# Mutational analysis of a minibinder against PhnN

The starting design was an 83-residue minibinder that lay with three helices against ribose 1,5-bisphosphate phosphokinase PhnN from Gammaproteobacteria. All structures and effects reported here came from computational prediction and evaluation of the interface, not from measurement.

Target sequence: MTEANRPTPGKLFYVVGASGAGKDSIIAGFREKLRQEHGCRVAHRYITRKPDPEGEDHVALTDEEFHQRRILGEFCMAWTANGHQYGISTEIDRWLAQGLNVIVNGSRAYLQDAIAQYGPQLVTVWIKVDPSVLRDRLTARGRESAVAIEQRITRAALLDDVIPASARVLTNDGPLSEAVSGLLAIVEGQEPAPAGAAAQ

Starting binder sequence: QDDDDDASDLRAFAMIQRMRERALAAGNLFALFALIALADDDSMDEEEFEREARQLNAQLGTNFSVEQIRNEIRRIREEIRSQ

This is the structural model for those sequences.
């Protein structure tokens, strides 16, 4: 066997945020702005939920199709939420090994499992929106009841109280383009072994 | 849709926000944990709740049991209902 120069493995950017914080929109906008020079891929989610033309660009599977892919070992991460199953393809492991960074539209409830699986390769990106901004956005959409809006505001506030200290916080209080640029900056700033925090 | 039910639900969320503020001011991680678990979708089955509890314990650096948290959620719901 010959000794080969292996690239430094890429980082897995695991993106979480409260419902309504704009996670899907930020990731979609990020994907549109990616260039080959960025060395980054956005993972598809495989979901047993019907396609949503206004939402995330996921790969929709029936329950049977999801089960078959799972049996064949095609998912490196899988979880259940809101009566649906979610999967991330093992293709991301090949991308990471090639030195590509990977964005995953993640679930907070699966975060500790993802950290255990990927260790220091995983960077948590926590999307945060000020509650007053979130309320204005949900109100402007005009289709949610006052009760539904307040429920989402309350959940967002509570979840933002417990952001892990290790997470990179990405605010989405302004234009979407600023949040997308913020995500790109996070991905570009994750260099091998920076000097550490605060002039360490 | 019954407007009285909506008003009752809105008051419940306002109470949860006040409880959150008190828990934060007191550094009461147990109360914060229970409030977060309460605010999640009530339709969580047992496995989903156990996963949520493990995730929250990891985020907070705590080791509360599922039973402790379910008991506190019940206490909080009763306090809200009594208002």
């Amino acid at each position: 066997m010959t000794e080969a120069n292996r690239p430094t493995p890429g980082k897995l950017f695991y993106v979480v945020g409260a419902s309504g914080a704009g996670k899907d929109s930020i990731i979609a906008g990020f994907r549109e702005k990616l260039r080959q020079e960025h060395g980054c891929r956005v993972a598809h989610r495989y979901i047993t939920r019907k396609p949503d033309p206004e939402g995330e660009d996921h790969v929709a599977l029936t329950d049977e199709e999801f089960h078959q892919r799972r049996i064949l070992g095609e998912f490196c991460m899988a979880w259940t939420a809101n009566g649906h199953q979610y999967g991330i393809s093992t293709e991301i492991d090949r991308w990471l090994a090639q030195g590509l960074n990977v964005i995953v539209n993640g679930s907070r409830a699966y975060l500790q499992d993802a950290i255990a699986q990927y260790g220091p390769q995983l960077v948590t990106v926590w999307i945060k929106v000020d509650p007053s901004v979130l309320r204005d956005r949900l109100t402007a959409r005009g289709r949610e009841s006052a009760v539904a809006i307040e429920q989402r505001i309350t959940r967002a506030a509570l979840l933002d109280d417990v952001i892990p200290a290790s997470a990179r916080v990405l605010t989405n209080d302004g234009p979407l383009s600023e949040a997308v640029s913020g995500l790109l900056a996070i991905v570009e700033g994750q260099e091998p072994a920076p000097a550490g925090a605060a002039a360490q | 849709q019954d407007d009285d039910d909506d008003a009752s639900d809105l008051r419940a969320f306002a109470m949860i926000q006040r409880m959150r503020e008190r828990a934060l001011a007191a550094g009461n991680l147990f109360a914060l944990f229970a409030l977060i678990a309460l605010a999640d979708d009530d339709s969580m089955d047992e496995e989903e709740f156990e996963r949520e509890a493990r995730q929250l314990n990891a985020q907070l650096g705590t080791n509360f049991s599922v039973e402790q948290i379910r008991n506190e959620i019940r206490r909080i719901r009763e306090e809200i209902r009594s208002q």

Binder helix 1 ran along the target helix bearing Val147, Glu150 and Thr154, and its Arg20 formed a salt bridge with target Asp161. Helix 2 covered target Leu158 and Val162, while helix 3 crossed target Arg108, Ala109 and Gln112. Each design was made from the best one so far, called the baseline, and compared with it. Residues below belong to the binder unless assigned to the target.

Design 1. D41R+E48D+A58R changed Asp41 and Glu48, which grazed the target around Asn82, and Ala58, which rested on target Gln112. In the baseline, these mutations shifted predicted binding very unfavorably. Arg58 gained a salt bridge to target Asp113, but Arg51 lost its own, and Asp40 lost its bridge to target Arg108. The new ion pair seemed to displace an existing one without adding to it.

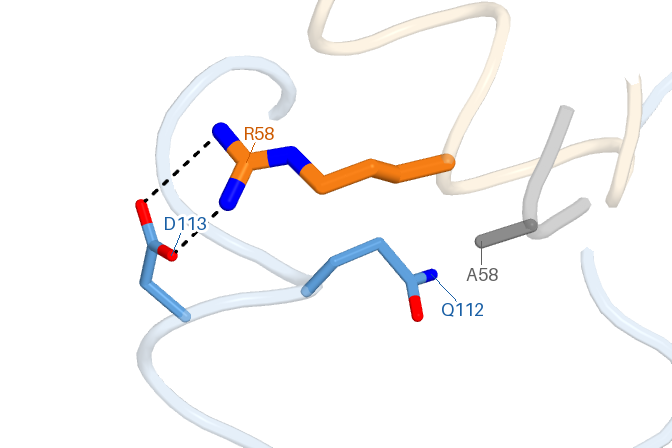
A58R beside target Gln112 and Asp113, with the old side chain gray, the new one orange and target residues blue. Dashes in these pictures mark polar contacts in a single prediction; the text counts only contacts that most of the models share.

Design 2. L35M+I36L+D40W+Q55Y altered two residues on target Leu158, the Asp40 bridge to target Arg108, and Gln55, which hydrogen-bonded to the backbone of target Gln112. The predicted result was a large loss in affinity. No reliable binding arrangement emerged. Two bulky aromatics may have crowded target Arg108, although no mutation was isolated.

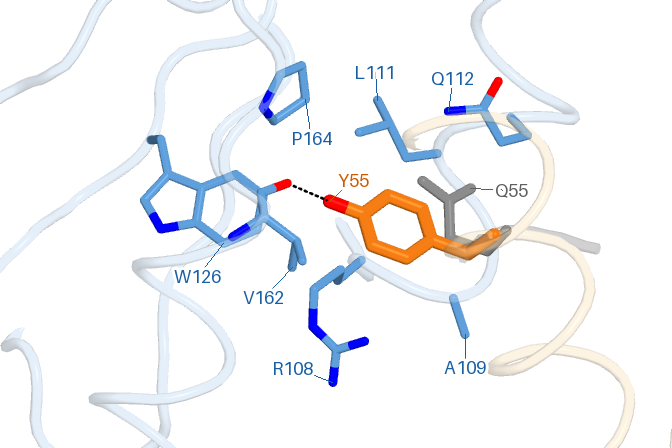
Q55Y near target Arg108, Ala109 and Gln112.

Design 3. L24Y+L35K+E52D+L56F replaced leucines on target Asp161 and Leu158, along with Glu52, which paired with target Arg108, and Leu56, which brushed it. The variant was expected to fall far short of the baseline. Its placement was uncertain. Lysine plausibly suited the nonpolar contact poorly, and the shorter aspartate may have struggled to reach the arginine.

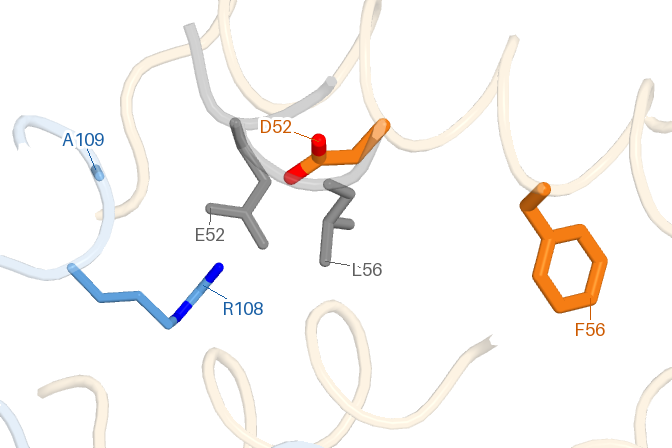
E52D+L56F near target Arg108 and Ala109, overlaid on the earlier pose.

Design 4. L10I+E48Y+R51I changed Leu10, on target Val147 and Glu150, the peripheral Glu48, and Arg51, which bridged to target Asp113. Together they greatly weakened predicted affinity. The complex could not be modelled with confidence, which left the cause unresolved.

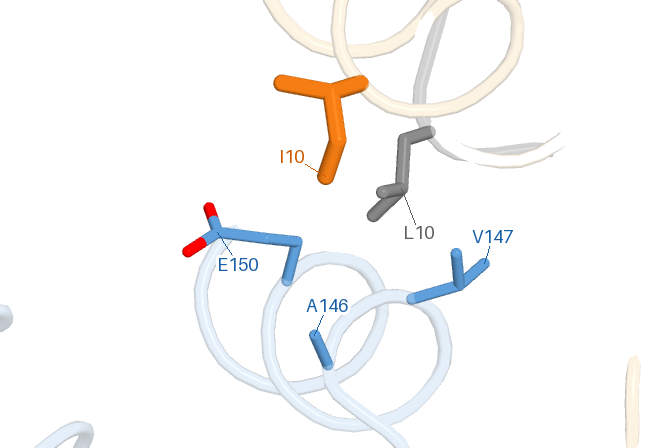
L10I beside target Ala146, Val147 and Glu150.

Design 5. F13Y+Q17M+D40E involved Phe13, on target Glu150, Gln151 and Thr154; Gln17, hydrogen-bonded to that threonine; and Asp40, paired with target Arg108. The model indicated a better binder. Tyr13 kept the ring's contacts, Met17 traded the hydrogen bond for packing across target Thr154 and Ala157, and Glu40 reached both target Arg108 and Arg155. Broader nonpolar contact and the extra ion pair may each have helped. All three mutations entered the baseline.

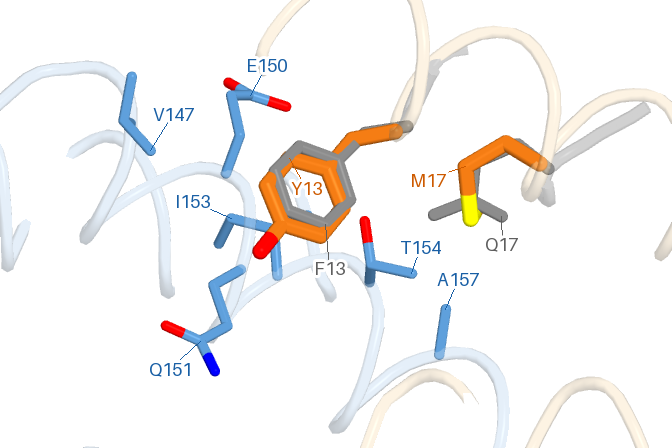
F13Y+Q17M along target Glu150, Gln151, Thr154 and Ala157.

Design 6. R51E+Q55T+A58G+L60K reworked helix 3, where Arg51 bridged to target Asp113, Gln55 and Ala58 met target Gln112, and Leu60 lay on target Val162. The set shifted predicted binding favorably. Glu51 and Thr55 stayed on target Ala109, and the Gly58 backbone hydrogen-bonded to target Gln112. Lys60 kept its packing and added a hydrogen bond to the backbone of target Ile163. Phe33, Leu35 and Ile36 gained contacts with target Val162, Leu158 and Leu159, respectively. Smaller side chains at 55 and 58 may have let the binder settle closer, offsetting the lost bridges to target Asp113 and from Glu40 to target Arg108. All four mutations were carried forward.

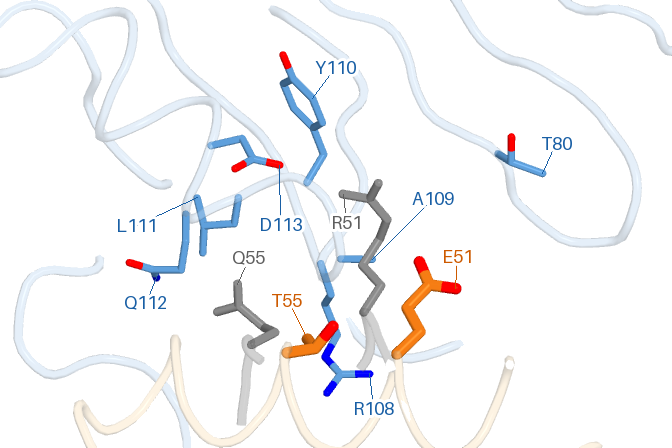
Q55T+R51E near target Arg108, Ala109, Gln112 and Asp113.

Design 7. Y13D+L29T+E40D+T55E changed Tyr13 on target Glu150, Leu29 at the edge of target Val162, Glu40 on target Arg155, and Thr55 on target Arg108 and Ala109. A steep drop in affinity was predicted. No dependable pose was found. Asp13 removed a broad ring and would have placed negative charge beside target Glu150, a likely liability.

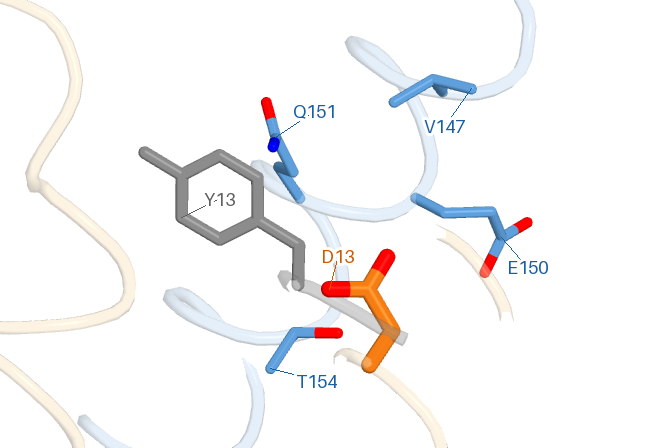
Y13D beside target Glu150, Gln151 and Thr154.

Design 8. Y13F+I16K+F33Y altered Tyr13 and Ile16, both against target Thr154, and Phe33, against target Val162. The variant was expected to bind far less well than the baseline. It could not be placed reliably. Phe13 had been accommodated in the starting design, so the added polarity at 16 and 33 was the more plausible cause.

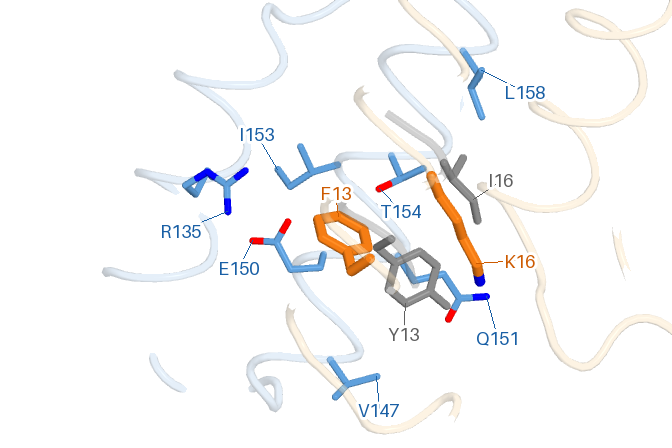
Y13F+I16K near target Glu150, Gln151 and Thr154, overlaid on the earlier pose.

Design 9. Y13F+F33P+E40N+E51R changed residues touching target Thr154, Val162, Arg155 and Ala109, respectively. The combination sharply lowered predicted affinity. The binding mode was unresolved. Proline, which lacks a backbone amide hydrogen, may have distorted helix 2, and neutral Asn40 could not form a salt bridge.

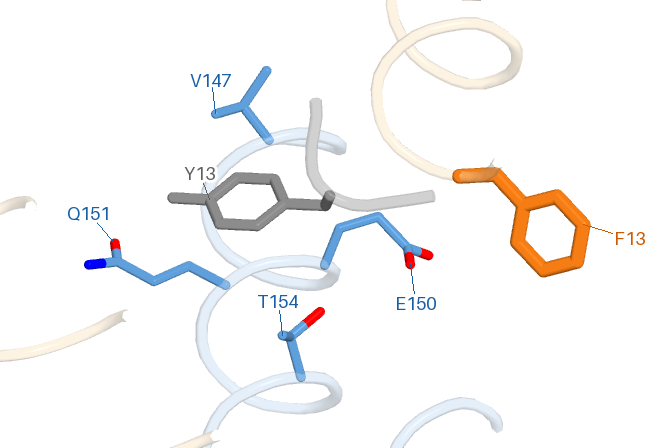
Y13F near target Glu150, Gln151 and Thr154, overlaid on the earlier pose.

Design 10. L10V+I16M+E40D replaced Leu10 on target Val147 and Glu150, Ile16 on target Thr154, and Glu40 on target Arg155. The prediction was an essentially neutral change. Val10 kept its contacts and also touched target Ala146, Met16 stayed on the threonine, and Asp40 held the salt bridge. These sites appeared to tolerate some variation in size when their chemistry was preserved. The mutations were not carried forward.

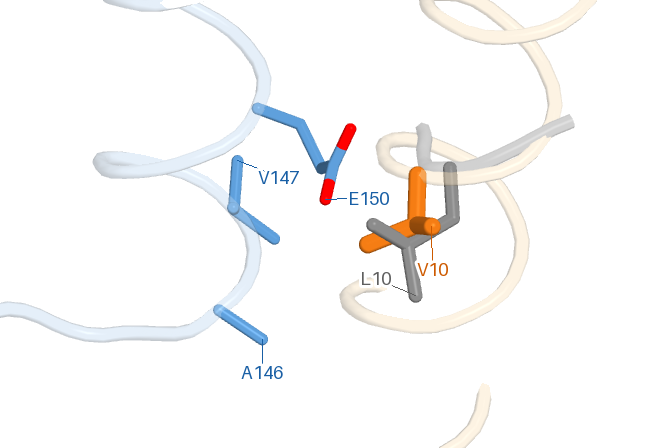
L10V beside target Ala146, Val147 and Glu150.

Design 11. D6W+I16D+M17I changed Asp6, on target Val147, and Ile16 and Met17, which both covered target Thr154. Predicted binding moved strongly in the unfavorable direction. The model gave no trustworthy complex. Asp16 may have been costly to bury, and branched Ile17 may have lacked methionine's reach toward target Ala157.

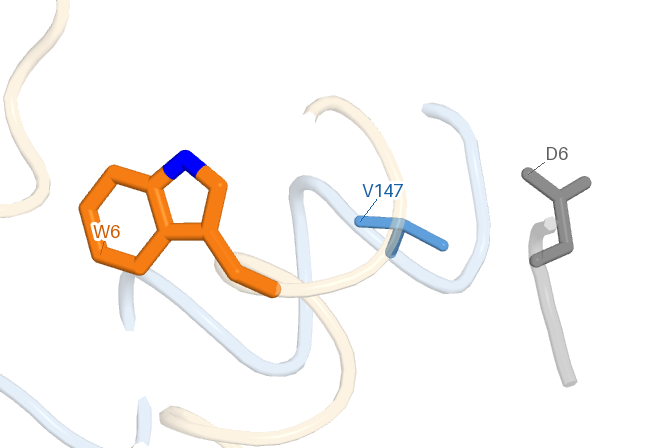
D6W near target Val147, overlaid on the earlier pose.

Design 12. L29A+E52K+Q59M changed the marginal Leu29, the Glu52 bridge to target Arg108, and Gln59. That glutamine hydrogen-bonded to target Arg108 and the backbone of target Val162 while packing on target Trp126 and Pro164. The model pointed to a major loss in affinity. Lys52 put positive charge close to the arginine, Met59 packed without either hydrogen bond, and Ala29 made no lasting contact. Repulsion and the missing polar bonds probably both contributed.

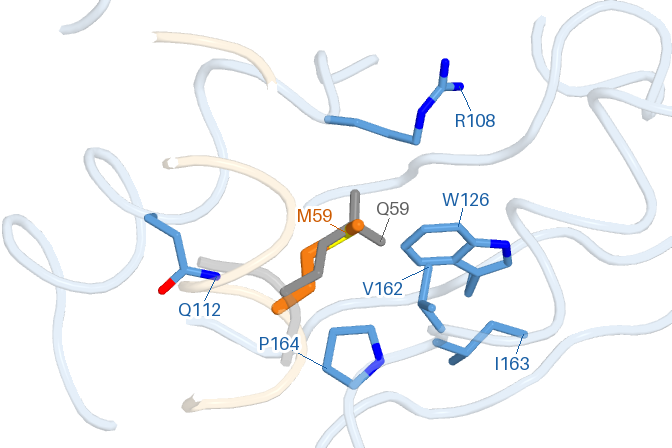
Q59M among target Arg108, Trp126, Val162 and Pro164.

Design 13. Y13F+L29K+E52D+L56M altered Tyr13 on target Thr154, Glu52 on target Arg108, and two leucines that skimmed target Val162. The variant was expected to trail the baseline by a wide margin. Its position on the target was uncertain. As in design 3, shortening Glu52 may have strained its salt bridge, though other mutations accompanied it both times.

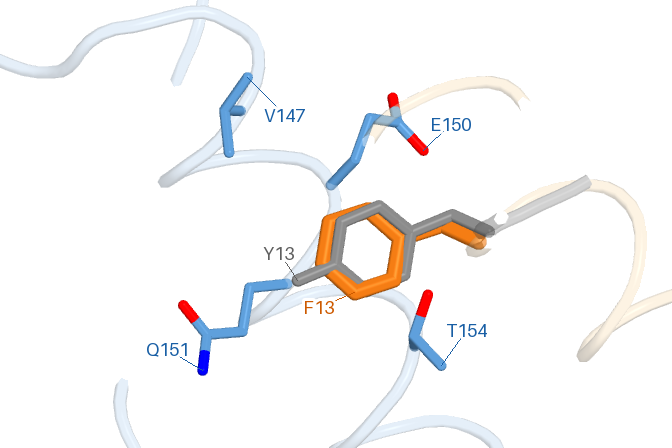
Y13F beside target Glu150, Gln151 and Thr154.

Design 14. M17R+L32M+I36D+E52L replaced Met17 on target Thr154 and Ala157, Leu32 at the fringe of target Leu158, Ile36 on target Leu158, Leu159 and Val162, and Glu52 on target Arg108. These mutations severely weakened predicted affinity. No convincing pose remained. Likely penalties were a carboxylate facing the hydrophobic patch and the removal of the arginine's charged partner.

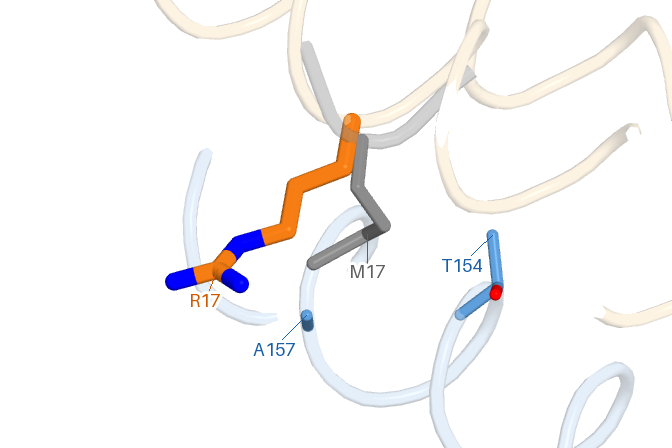
M17R near target Thr154 and Ala157, overlaid on the earlier pose.

Design 15. R18K+L29D+E51A+Q59L changed Arg18, which had no stable target contact, Leu29 near target Val162, Glu51 on target Ala109, and the hydrogen-bonding Gln59. The model indicated a worse binder, though by less than the earlier losses. Leu59 packed on target Arg108, Trp126 and Pro164 without hydrogen bonds, Lys60 lost its bond to target Ile163, and the other three new residues had no persistent contact. Packing alone apparently could not replace the glutamine's amide.

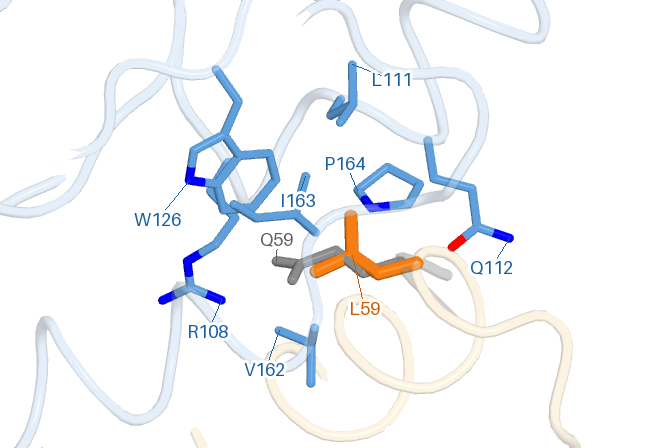
Q59L among target Arg108, Trp126, Ile163 and Pro164.

Design 16. F33L+E51G+Q59D shortened Phe33 on target Val162, Glu51 on target Ala109, and Gln59 between target Arg108 and Pro164. The effect on predicted binding was strongly unfavorable. Leu33 lost contact, Gly51 only brushed the alanine, and Asp59 retained just the proline. Lys60 again lost its hydrogen bond, and new contacts with target Thr80 and Ala81 did not compensate. Aspartate was probably too short, and its side chain could not donate a hydrogen bond to the target backbone.

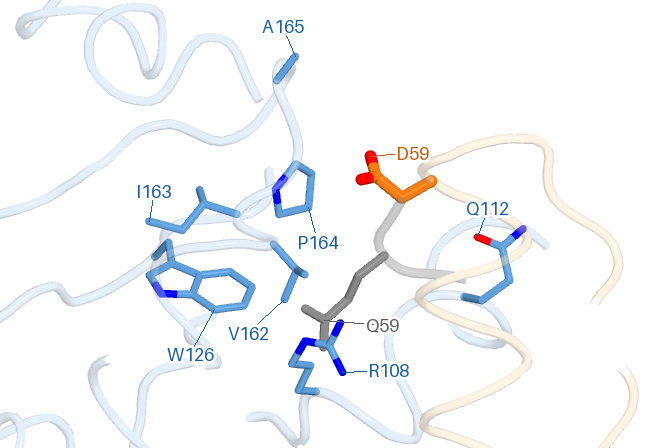
Q59D among target Arg108, Trp126, Val162 and Pro164.

Design 17. Y13F+E51R+E52W changed Tyr13 on target Glu150, Gln151 and Thr154, Glu51 on target Ala109, and Glu52 on target Arg108. The computed outcome was a large loss in affinity. Phe13 kept the same contacts, and Arg51 recovered the bridge to target Asp113. Trp52 merely grazed target Ala109, and although Glu40 now paired with target Arg108, Ile16, Phe33 and Ile36 all lost packing contacts. The recovered ion pairs seemed not to offset the missing Glu52 bridge and looser fit.

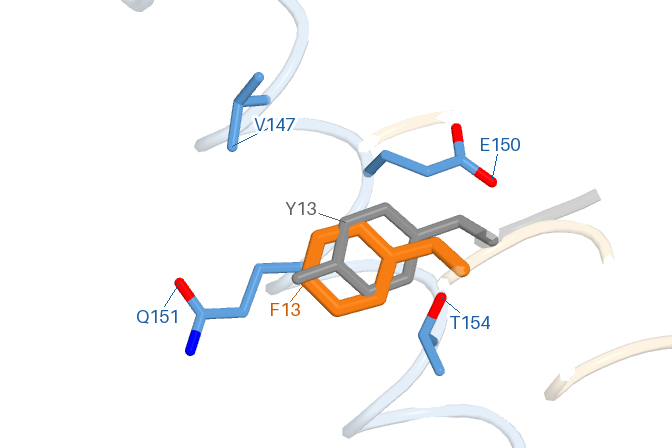
Y13F against target Val147, Glu150, Gln151 and Thr154.

Design 18. Y13L+F33R+E46D replaced the rings on target Thr154 and Val162, plus Glu46, which had no stable target contact. The variant was expected to fall well below the baseline. It had no reliable modelled position. Leu13 probably covered less surface, and charged Arg33 was a poor match for the valine.

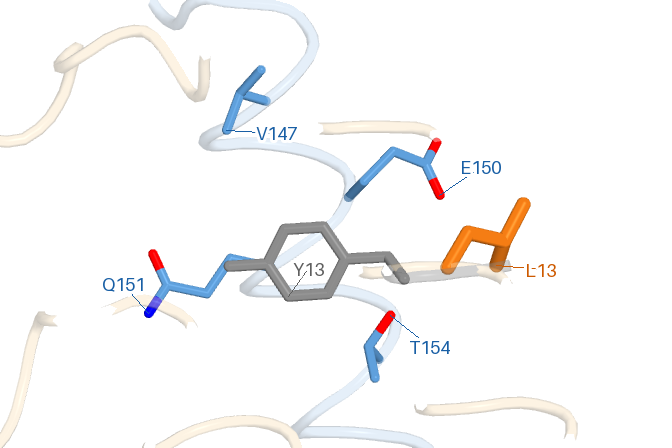
Y13L near target Glu150, Gln151 and Thr154, overlaid on the earlier pose.

The best overall was design 6, carrying F13Y+Q17M+D40E+R51E+Q55T+A58G+L60K. Its interface was modelled with confidence, and its predicted binding was far better than that of the starting design.

Final binder sequence: QDDDDDASDLRAYAMIMRMRERALAAGNLFALFALIALAEDDSMDEEEFEEEARTLNGQKGTNFSVEQIRNEIRRIREEIRSQ

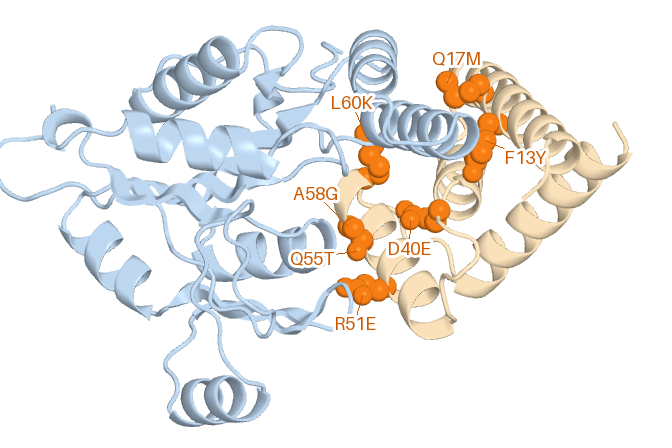
The final complex, with the target pale blue, the binder pale orange and side chains that differ from the start as orange spheres.

Because mutations always came in groups, the preferences of individual positions remained inferences. Along target Val147 to Ala157, the predictions favored an aromatic ring at 13 and nonpolar side chains at 10, 16 and 17, with methionine at 17. Over target Leu158, Leu159 and Val162, they favored hydrophobic Phe33, Leu35 and Ile36. Charge complementarity came from Arg20 opposite target Asp161, either acidic residue at 40 opposite target Arg155, and Glu52 opposite target Arg108.

On helix 3, the predictions favored small residues at 55 and 58, alongside Glu51, with Gln59 and Lys60 hydrogen-bonding to the target backbone. Every design that replaced Glu52 or Gln59 was predicted to bind less well. Other changes to avoid were charges at packing positions 13, 16, 17, 33, 35 and 36, proline in helix 2, and pursuit of a salt bridge to target Asp113 at the expense of existing contacts.